Mutating a nanobody against a bacterial CopG family transcriptional regulator

The starting design was a 122-residue nanobody (VHH) that sat across a helix and a neighbouring strand of its target, a bacterial CopG family transcriptional regulator. All structures and outcomes here were computed rather than measured, so any effect on binding is a prediction that may not hold.

Target sequence: MEKRIGVVGIIVENRLENAPKVNAILSHHASMILGRMGIPDRERDLGLIALVIEGTTDEIGALTGKLGALPGVTVKTALAPPKGEKKK

Starting nanobody: QVQLQESGGGLVQAGGSLRLSCAASGTTFRINDMGWYRQAPGKERELVASIASDGSTIYADSVKGRFTISRDNAKNTVYLQMNSLKPEDTAVYYCAVWASPPGRPYVERLYWGQGTQVTVSS

The predicted pose of the binder on its target:
């Protein structure tokens, strides 16, 4: 299976409850995560996380699916074009 | 950059114990979460255990009660005590750390060790 590279944006509401759950999921999928950045927004009680990832679509889907199943966690993904597609 | 050196792997009979160590060195980076992952032939690399700088831990269900992760923050070293080893624990064990560059505490990269073989014979 071809590996894809991209970014995942994660918005975490109810940080006290959800941050440990999100961290556990990220730890289990660490082999596909090249880097991450996280910033709290205390006024809105939000956690903002950005990941740089590389994995197959199945691996990426497993990660984003687990995160999106948590109530109050929003996940969006952007992937670079697959290898062999038209370049500019 | 962060350099990681694992040690403590080897061959052990089922029911035995091993202790893995991994030291992070050569860096002004802040070492955050540290952990152990393993990969058996033909399988995906999986989390074994992780420990945060505050001591909180995560364990894979398959190792709970048998393995204990700990860390020495002064030495930037993480340990994995593996008791009651089973043949299914046979794998290459990798140390992994999340580390932040100086002045960027919220930005982290994941660094991997070279791996150490653990073989559990029946």
């Amino acid at each position: 299976m071809e590996k894809r590279i991209g970014v995942v944006g994660i918005i975490v509401e109810n940080r006290l409850e959800n941050a440990p759950k999100v961290n556990a999921i990220l730890s289990h999928h660490a082999s596909m995560i090249l880097g991450r950045m996280g910033i709290p927004d205390r006024e809105r009680d939000l956690g903002l996380i950005a990941l740089v990832i590389e994995g197959t679509t199945d691996e990426i889907g497993a990660l984003t699916g687990k995160l999106g199943a948590l109530p109050g966690v929003t996940v969006k993904t952007a992937l670079a074009p697959p290898k062999g597609e038209k370049k500019k | 950059q962060v350099q990681l050196q694992e040690s403590g792997g080897g061959l052990v009979q089922a029911g035995g114990s091993l202790r893995l160590s991994c030291a992070a060195s050569g860096t002004t980076f802040r070492i955050n979460d540290m952990g152990w992952y393993r990969q058996a032939p033909g399988k995906e690399r999986e989390l074994v255990a992780s420990i945060a700088s505050d001591g909180s831990t995560i364990y894979a269900d398959s190792v709970k009660g048998r393995f204990t992760i700990s860390r020495d923050n002064a030495k930037n070293t993480v340990y994995l005590q593996m008791n009651s080893l089973k043949p299914e624990d046979t794998a290459v064990y990798y140390c992994a750390v999340w580390a932040s560059p100086p002045g960027r505490p919220y930005v982290e990269r994941l660094y991997w060790g070279q791996g150490t073989q653990v073989t559990v014979s029946s």

Residues are numbered sequentially along each chain, not by an antibody scheme. The nanobody's CDR3 ran along the target strand, with Tyr106 and Glu108 making backbone hydrogen bonds to the target's Gly38 and Arg36. Val107 lay against the target's Met37, and Trp98 covered its Ile33, Gly35 and Arg36. That arginine also formed salt bridges with the nanobody's Asp33 and Glu108.

The target helix, including Ala24, Ser27, His28, Ala30 and Ser31, met the nanobody's Tyr37, Leu47, Ile58, Leu110 and Trp112. Framework Glu44 sat near a like charge, the target's Glu59. Each mutant below was made from, and compared with, the best design so far, called the incumbent.

1. The first mutant combined S50N and I58W in CDR2. Ser50 had grazed the target's Ser27, and Ile58 had rested on its Ala24. The mutant ranked lower, and the starting design stayed. No reliable pose emerged. Tryptophan may have been too bulky against the helix, but its effect could not be separated from the asparagine's.

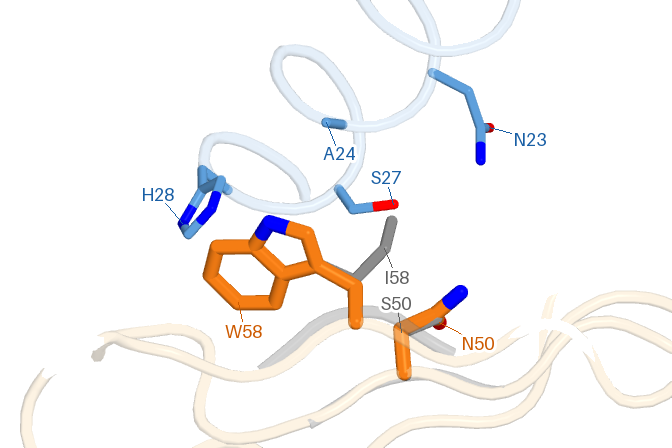
I58W and S50N, laid onto the earlier design's pose near the target's Ala24, Ser27 and His28, with old side chains gray, new ones orange and target residues blue. Here and below, any dashes link polar atoms that lie close in one sampled model; the description keeps to bonds found in a majority of the models.

2. Y106L and L110I both changed CDR3. Tyr106 had made a backbone hydrogen bond to the target's Gly38, while Leu110 had leaned on its Ala30. This pair ranked far higher and became the incumbent. Leu106 packed against the target's Ile39, and Ile110 only brushed its Ala30, Ile33 and Leu34. The new hydrophobic pairing with Ile39 was a plausible source of the gain, though neither mutation was tested alone.

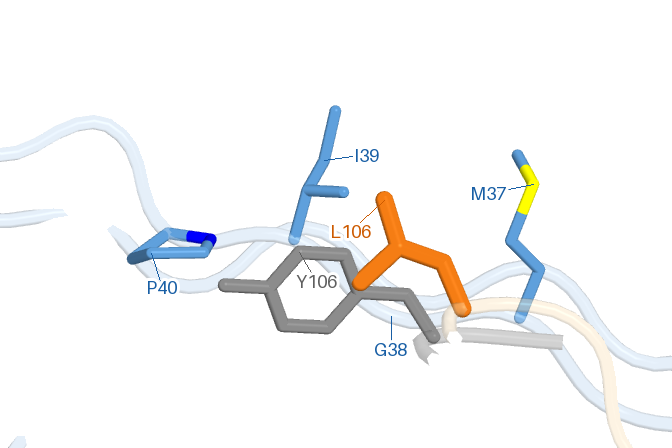
Y106L beside the target's Met37, Gly38, Ile39 and Pro40.

3. L106T came with E108W. Leu106 had lain against the target's Ile39, and Glu108 had engaged its Arg36 through a backbone hydrogen bond, packing and a salt bridge. The result ranked far lower and was dropped. Its placement on the target was uncertain. Tryptophan cannot form a salt bridge and threonine offers less hydrophobic surface than leucine, so either could have contributed.

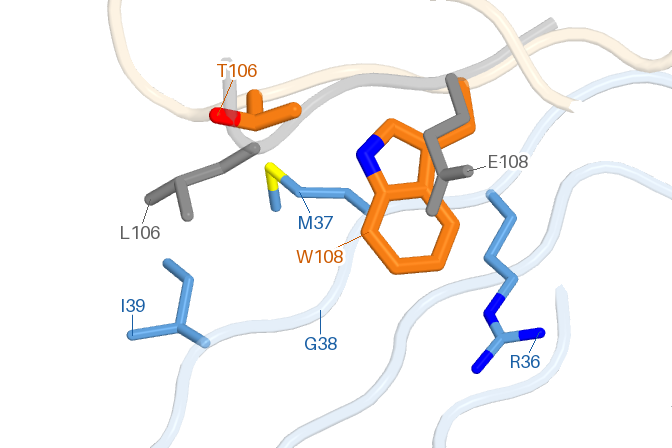
E108W and L106T along the target strand from Arg36 to Ile39.

4. D33H replaced the CDR1 aspartate that paired with the target's Arg36, and I58V shortened the side chain on its Ala24. Together they ranked lower, leaving the incumbent in place. His33 hydrogen-bonded to the target's Asn23 and Arg36, and Val58 still reached Ala24. Histidine may have fitted less well despite those bonds, or the smaller valine may have covered the helix less fully.

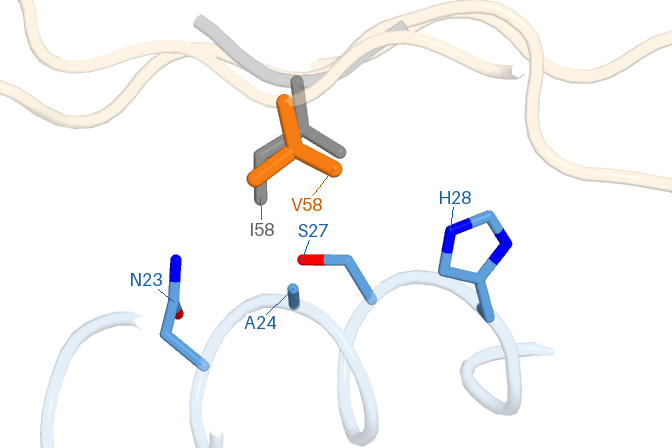
I58V near the target's Asn23, Ala24, Ser27 and His28.

5. I110F was tried alone, at a residue that had lightly touched the target's Ala30, Ile33 and Leu34. It ranked far lower and was not kept. The complex could not be modelled with confidence. The likely reading was that a rigid aromatic ring did not fit where the target helix gives way to the strand, and that light contact had not meant spare room.

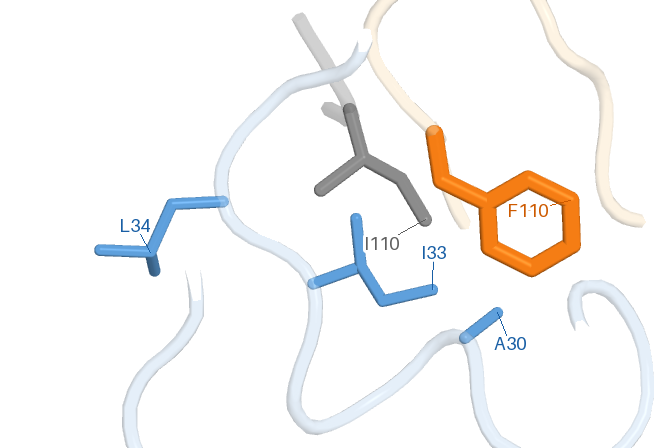
I110F beside the target's Ala30, Ile33 and Leu34.

6. D33K reversed the charge of a salt-bridge partner of the target's Arg36, while L106M altered the residue on its Ile39. The incumbent held, as this mutant ranked far lower. There was no dependable pose to inspect. Repulsion between lysine and Arg36 seemed the simplest explanation, although the more flexible methionine may also have mattered.

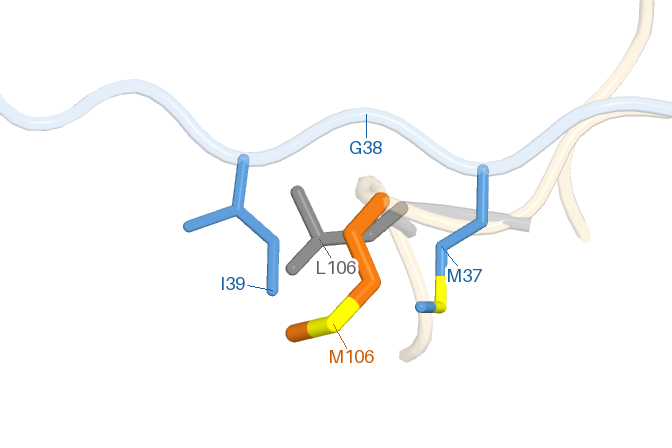
L106M next to the target's Met37, Gly38 and Ile39.

7. D33T was paired with R109L. Asp33 had formed its salt bridge with the target's Arg36, and Arg109 in CDR3 had skimmed the target's Leu34 and Gly35. Ranking higher, this mutant took over as incumbent. Thr33 made only faint contact with Arg36, and Leu109 stayed as marginal as the arginine had been. The contacts did not explain the gain, but the Asp33 salt bridge was evidently dispensable in this combination.

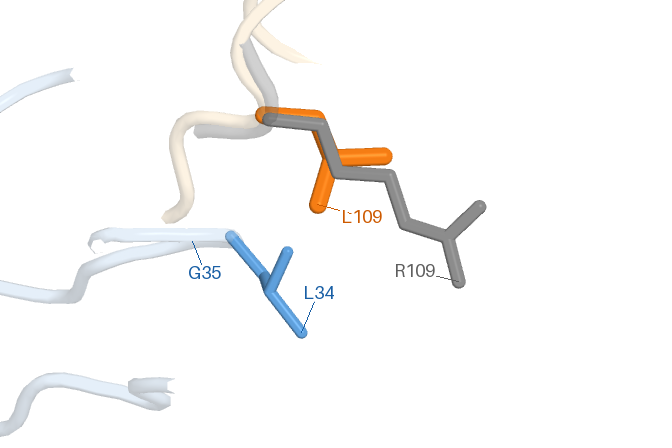
R109L near the target's Leu34 and Gly35.

8. S50D put a carboxylate in place of the CDR2 serine that had just reached the target's Ser27. The mutant ranked higher and was carried forward. Asp50 hydrogen-bonded to Ser27, and the nanobody's Ile110 gained a backbone hydrogen bond to the target's Leu34. Aspartate is slightly longer than serine and a good acceptor for a hydroxyl, so it probably secured the helix and may have helped CDR3 settle along the strand.

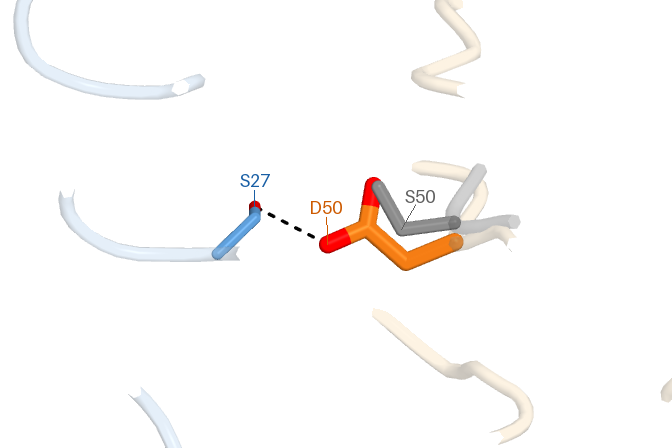
S50D facing the target's Ser27.

9. I58P and E108G changed the residue on the target's Ala24 and the glutamate that gripped its Arg36. They ranked far lower, and both were discarded. No convincing binding arrangement was predicted. Glycine removed the salt bridge and probably loosened CDR3, while proline may have distorted the backbone in CDR2.

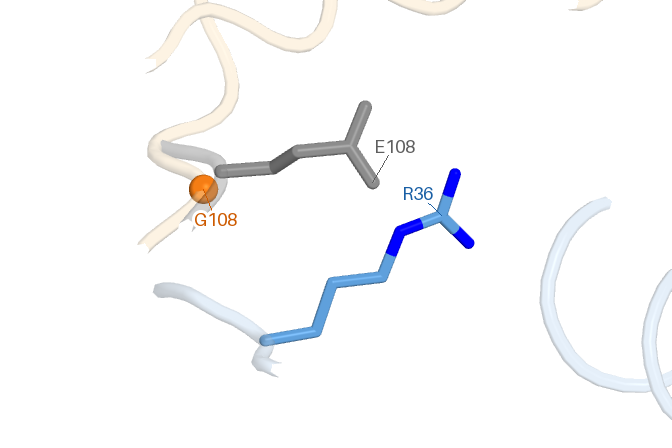
E108G opposite the target's Arg36.

10. Next came I58Y with L106N. Ile58 had touched the target's Ala24; Leu106 packed on its Ile39 and, in this incumbent, also made the backbone hydrogen bond to Gly38. The mutant ranked far lower and was set aside. Tyr58 stacked against and hydrogen-bonded to the target's His28, while Asn106 kept the backbone bond but lost Ile39. The nanobody's Trp112 replaced Ile110 against the target's Ala30. The new His28 contacts apparently did not make up for the hydrophobic packing given up.

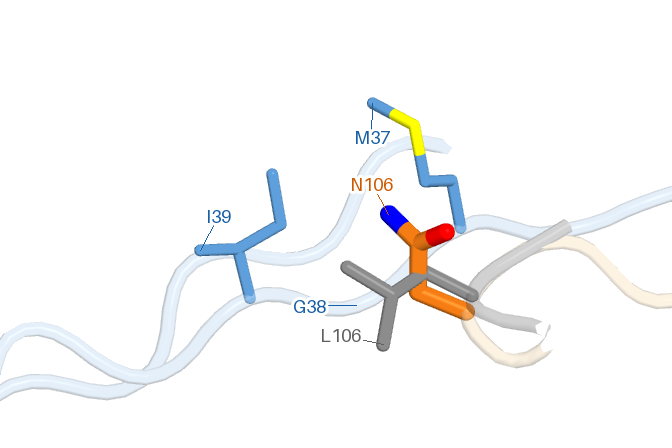
L106N by the target's Met37, Gly38 and Ile39.

11. I110R was a single mutation. By now Ile110 nestled against the target's Ala30 and Leu34, with a backbone hydrogen bond to the latter. Arginine ranked lower, so isoleucine stayed. Arg110 kept those contacts, packed on the target's Ser31, and hydrogen-bonded to the backbone of its Ala30, Ser31 and Ile33. However, framework Arg45 lost its hold on Ser31. Displacing that neighbour and partly burying a charge may have cost more than the added bonds returned.

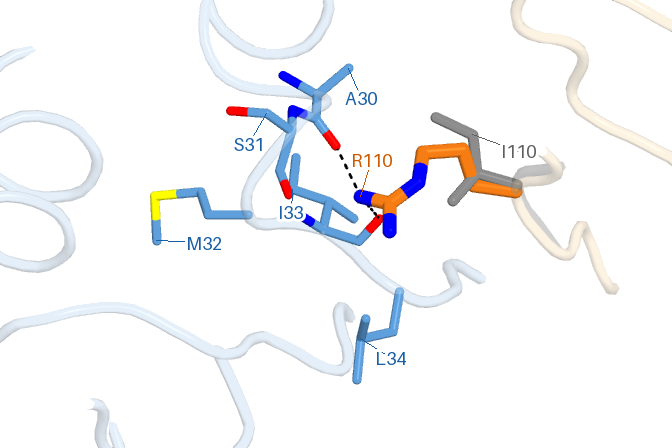
I110R beside the target segment from Ala30 to Leu34.

12. I58E and L109A replaced the isoleucine on the target's Ala24 and the leucine at the fringe of its Leu34 and Gly35. This combination ranked far lower and went no further. Glu58 spread over the target's Ala24, Ser27 and His28, hydrogen-bonding to the histidine. Ala109 remained peripheral, and Ile110 came away from the target's Ala30. A second acid near Asp50 may have been unfavourable, or alanine may have supported CDR3 less well.

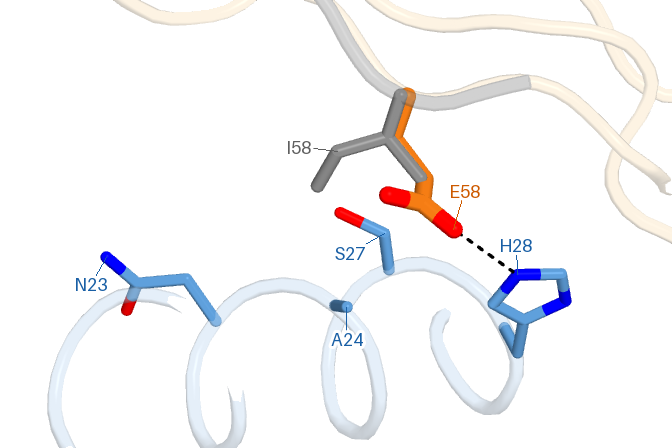
I58E against the target's Asn23, Ala24, Ser27 and His28.

13. L106I was combined with L109F. Leu106 had contacted the target's Gly38 and Ile39, whereas Leu109 had hardly met its Leu34 and Gly35. The pair ranked lower, and the incumbent was unchanged. Ile106 kept both contacts and added the target's Met37, while Phe109 gained nothing. Ile110 lost its backbone hydrogen bond to the target's Leu34, suggesting that one mutation or both had disturbed the strand pairing.

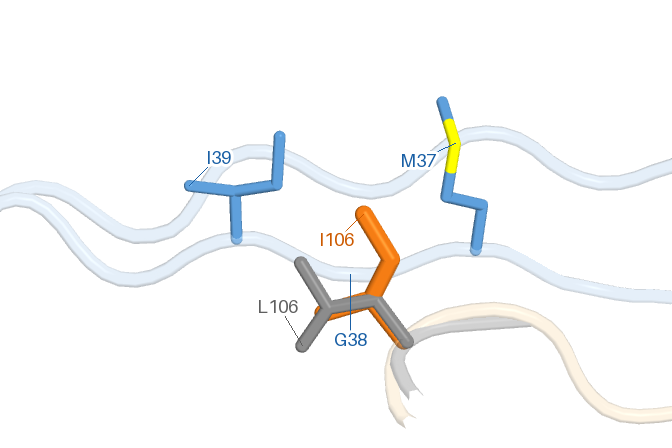
L106I alongside the target's Met37, Gly38 and Ile39.

14. L106I appeared again, this time with E108K. The old residues had held the target's Gly38 and Ile39, and its Arg36, respectively. The mutant ranked far lower and was rejected. Its pose could not be established. Since the previous mutant had retained a pose with Ile106, suspicion fell mainly on the lysine, which put a positive charge where Arg36 had found a negative one.

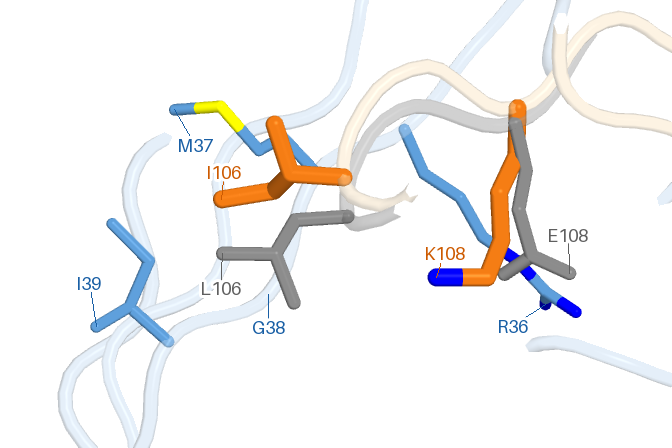
E108K and L106I, laid onto the earlier design's pose along the target's Arg36 to Ile39.

15. L106Q and L109I changed the leucine on the target's Gly38 and Ile39 and the leucine that brushed its Leu34 and Gly35. The mutant ranked about level with the incumbent, which was retained. Gln106 preserved both the backbone bond and the packing on Ile39, and Ile109 stayed at the margin. Glutamine's extra methylene may have supplied the reach that asparagine lacked, so position 106 did not seem to need a purely hydrophobic residue.

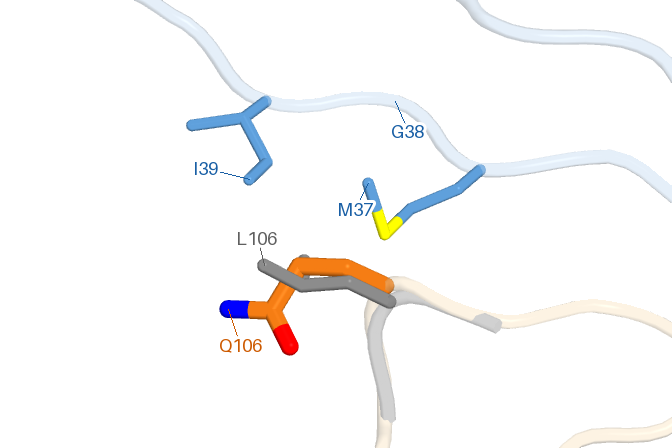
L106Q near the target's Met37, Gly38 and Ile39.

16. W98N came with L106V. Trp98 had covered the target's Ile33, Gly35 and Arg36, and Leu106 had met its Gly38 and Ile39. This mutant ranked far lower and was not adopted. Asn98 found no lasting contact, and Glu108 stopped packing on Arg36, while Trp112 picked up the target's Ala30. Val106 kept the leucine's contacts and added the target's Met37. Losing the broad indole ring was therefore the likelier cause, although it was not isolated.

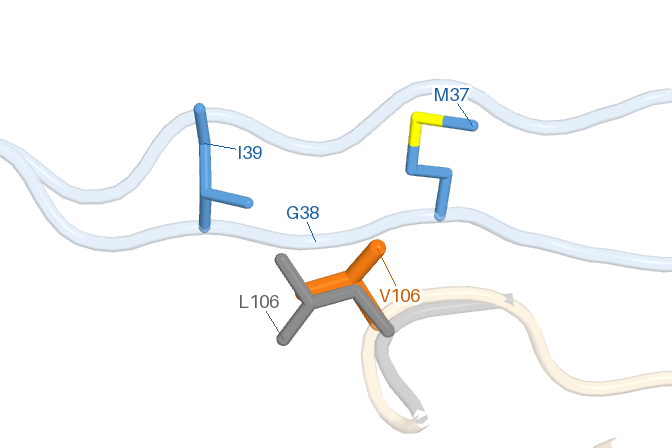
L106V against the target's Met37, Gly38 and Ile39.

17. L106P was paired with L109F. Leu106 had hydrogen-bonded to the target's Gly38 and packed on its Ile39; Leu109 had only grazed Leu34 and Gly35. The mutant ranked far lower, and the incumbent stood. Pro106 lost both contacts, just skimming the target's Arg36 and Met37, and Glu108 no longer packed on Arg36. Phe109 was again peripheral. Proline lacks a backbone NH and probably broke the strand pairing, which fitted the milder drop when Phe109 accompanied Ile106.

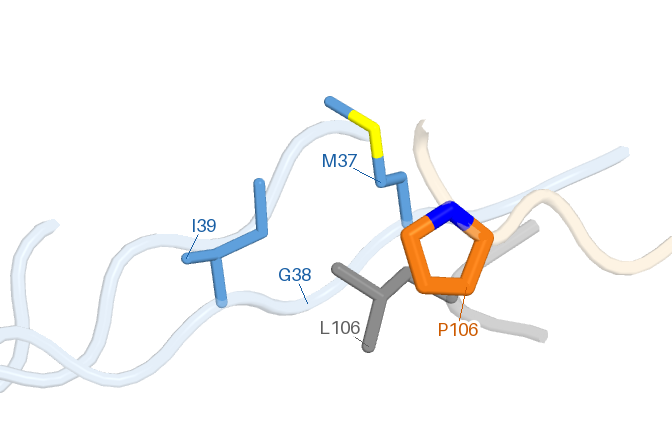
L106P beside the target's Met37, Gly38 and Ile39.

The best design overall was mutant 8, carrying D33T, S50D, Y106L, R109L and L110I. It ranked far higher than the start, and its interface was predicted with confidence.

Final nanobody: QVQLQESGGGLVQAGGSLRLSCAASGTTFRINTMGWYRQAPGKERELVADIASDGSTIYADSVKGRFTISRDNAKNTVYLQMNSLKPEDTAVYYCAVWASPPGRPLVELIYWGQGTQVTVSS

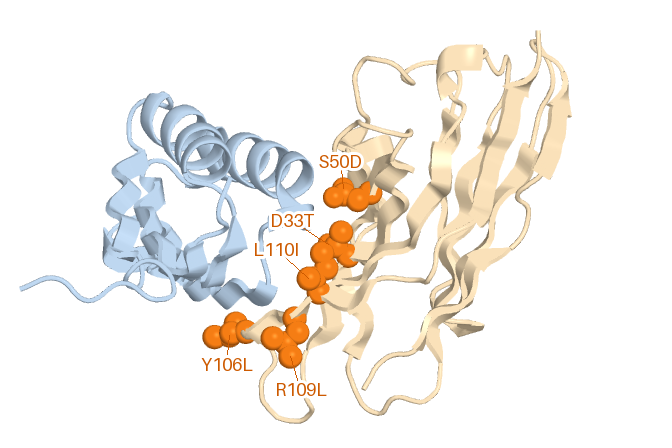
The whole final complex, with the target pale blue, the nanobody pale orange and the side chains that differ from the start as orange spheres.

Against this target, the predictions favoured a CDR3 laid along the strand, with backbone hydrogen bonds from nanobody positions 106, 108 and 110 to the target's Gly38, Arg36 and Leu34. Position 106 suited a side chain able to pack on the target's Ile39, with leucine retained and glutamine apparently tolerated. Glu108 and Trp98 held the target's Arg36, and Val107 covered its Met37. Position 110 preferred compact, aliphatic isoleucine to phenylalanine or arginine. Positions 33 and 109 contributed little direct contact and did well as threonine and leucine.

On the target helix, the predictions favoured Asp50 as an acceptor for Ser27 and Ile58 against Ala24. Framework Tyr37, Arg45, Leu47 and Trp112 completed that face but were never varied. The changes to avoid, mostly inferred from paired mutations, were lysine facing the target's Arg36, loss of Glu108 or Trp98, proline at 106, and aromatic, acidic or proline residues at 58. Extra hydrogen bonds did not lift a design's rank when existing packing was lost along the way.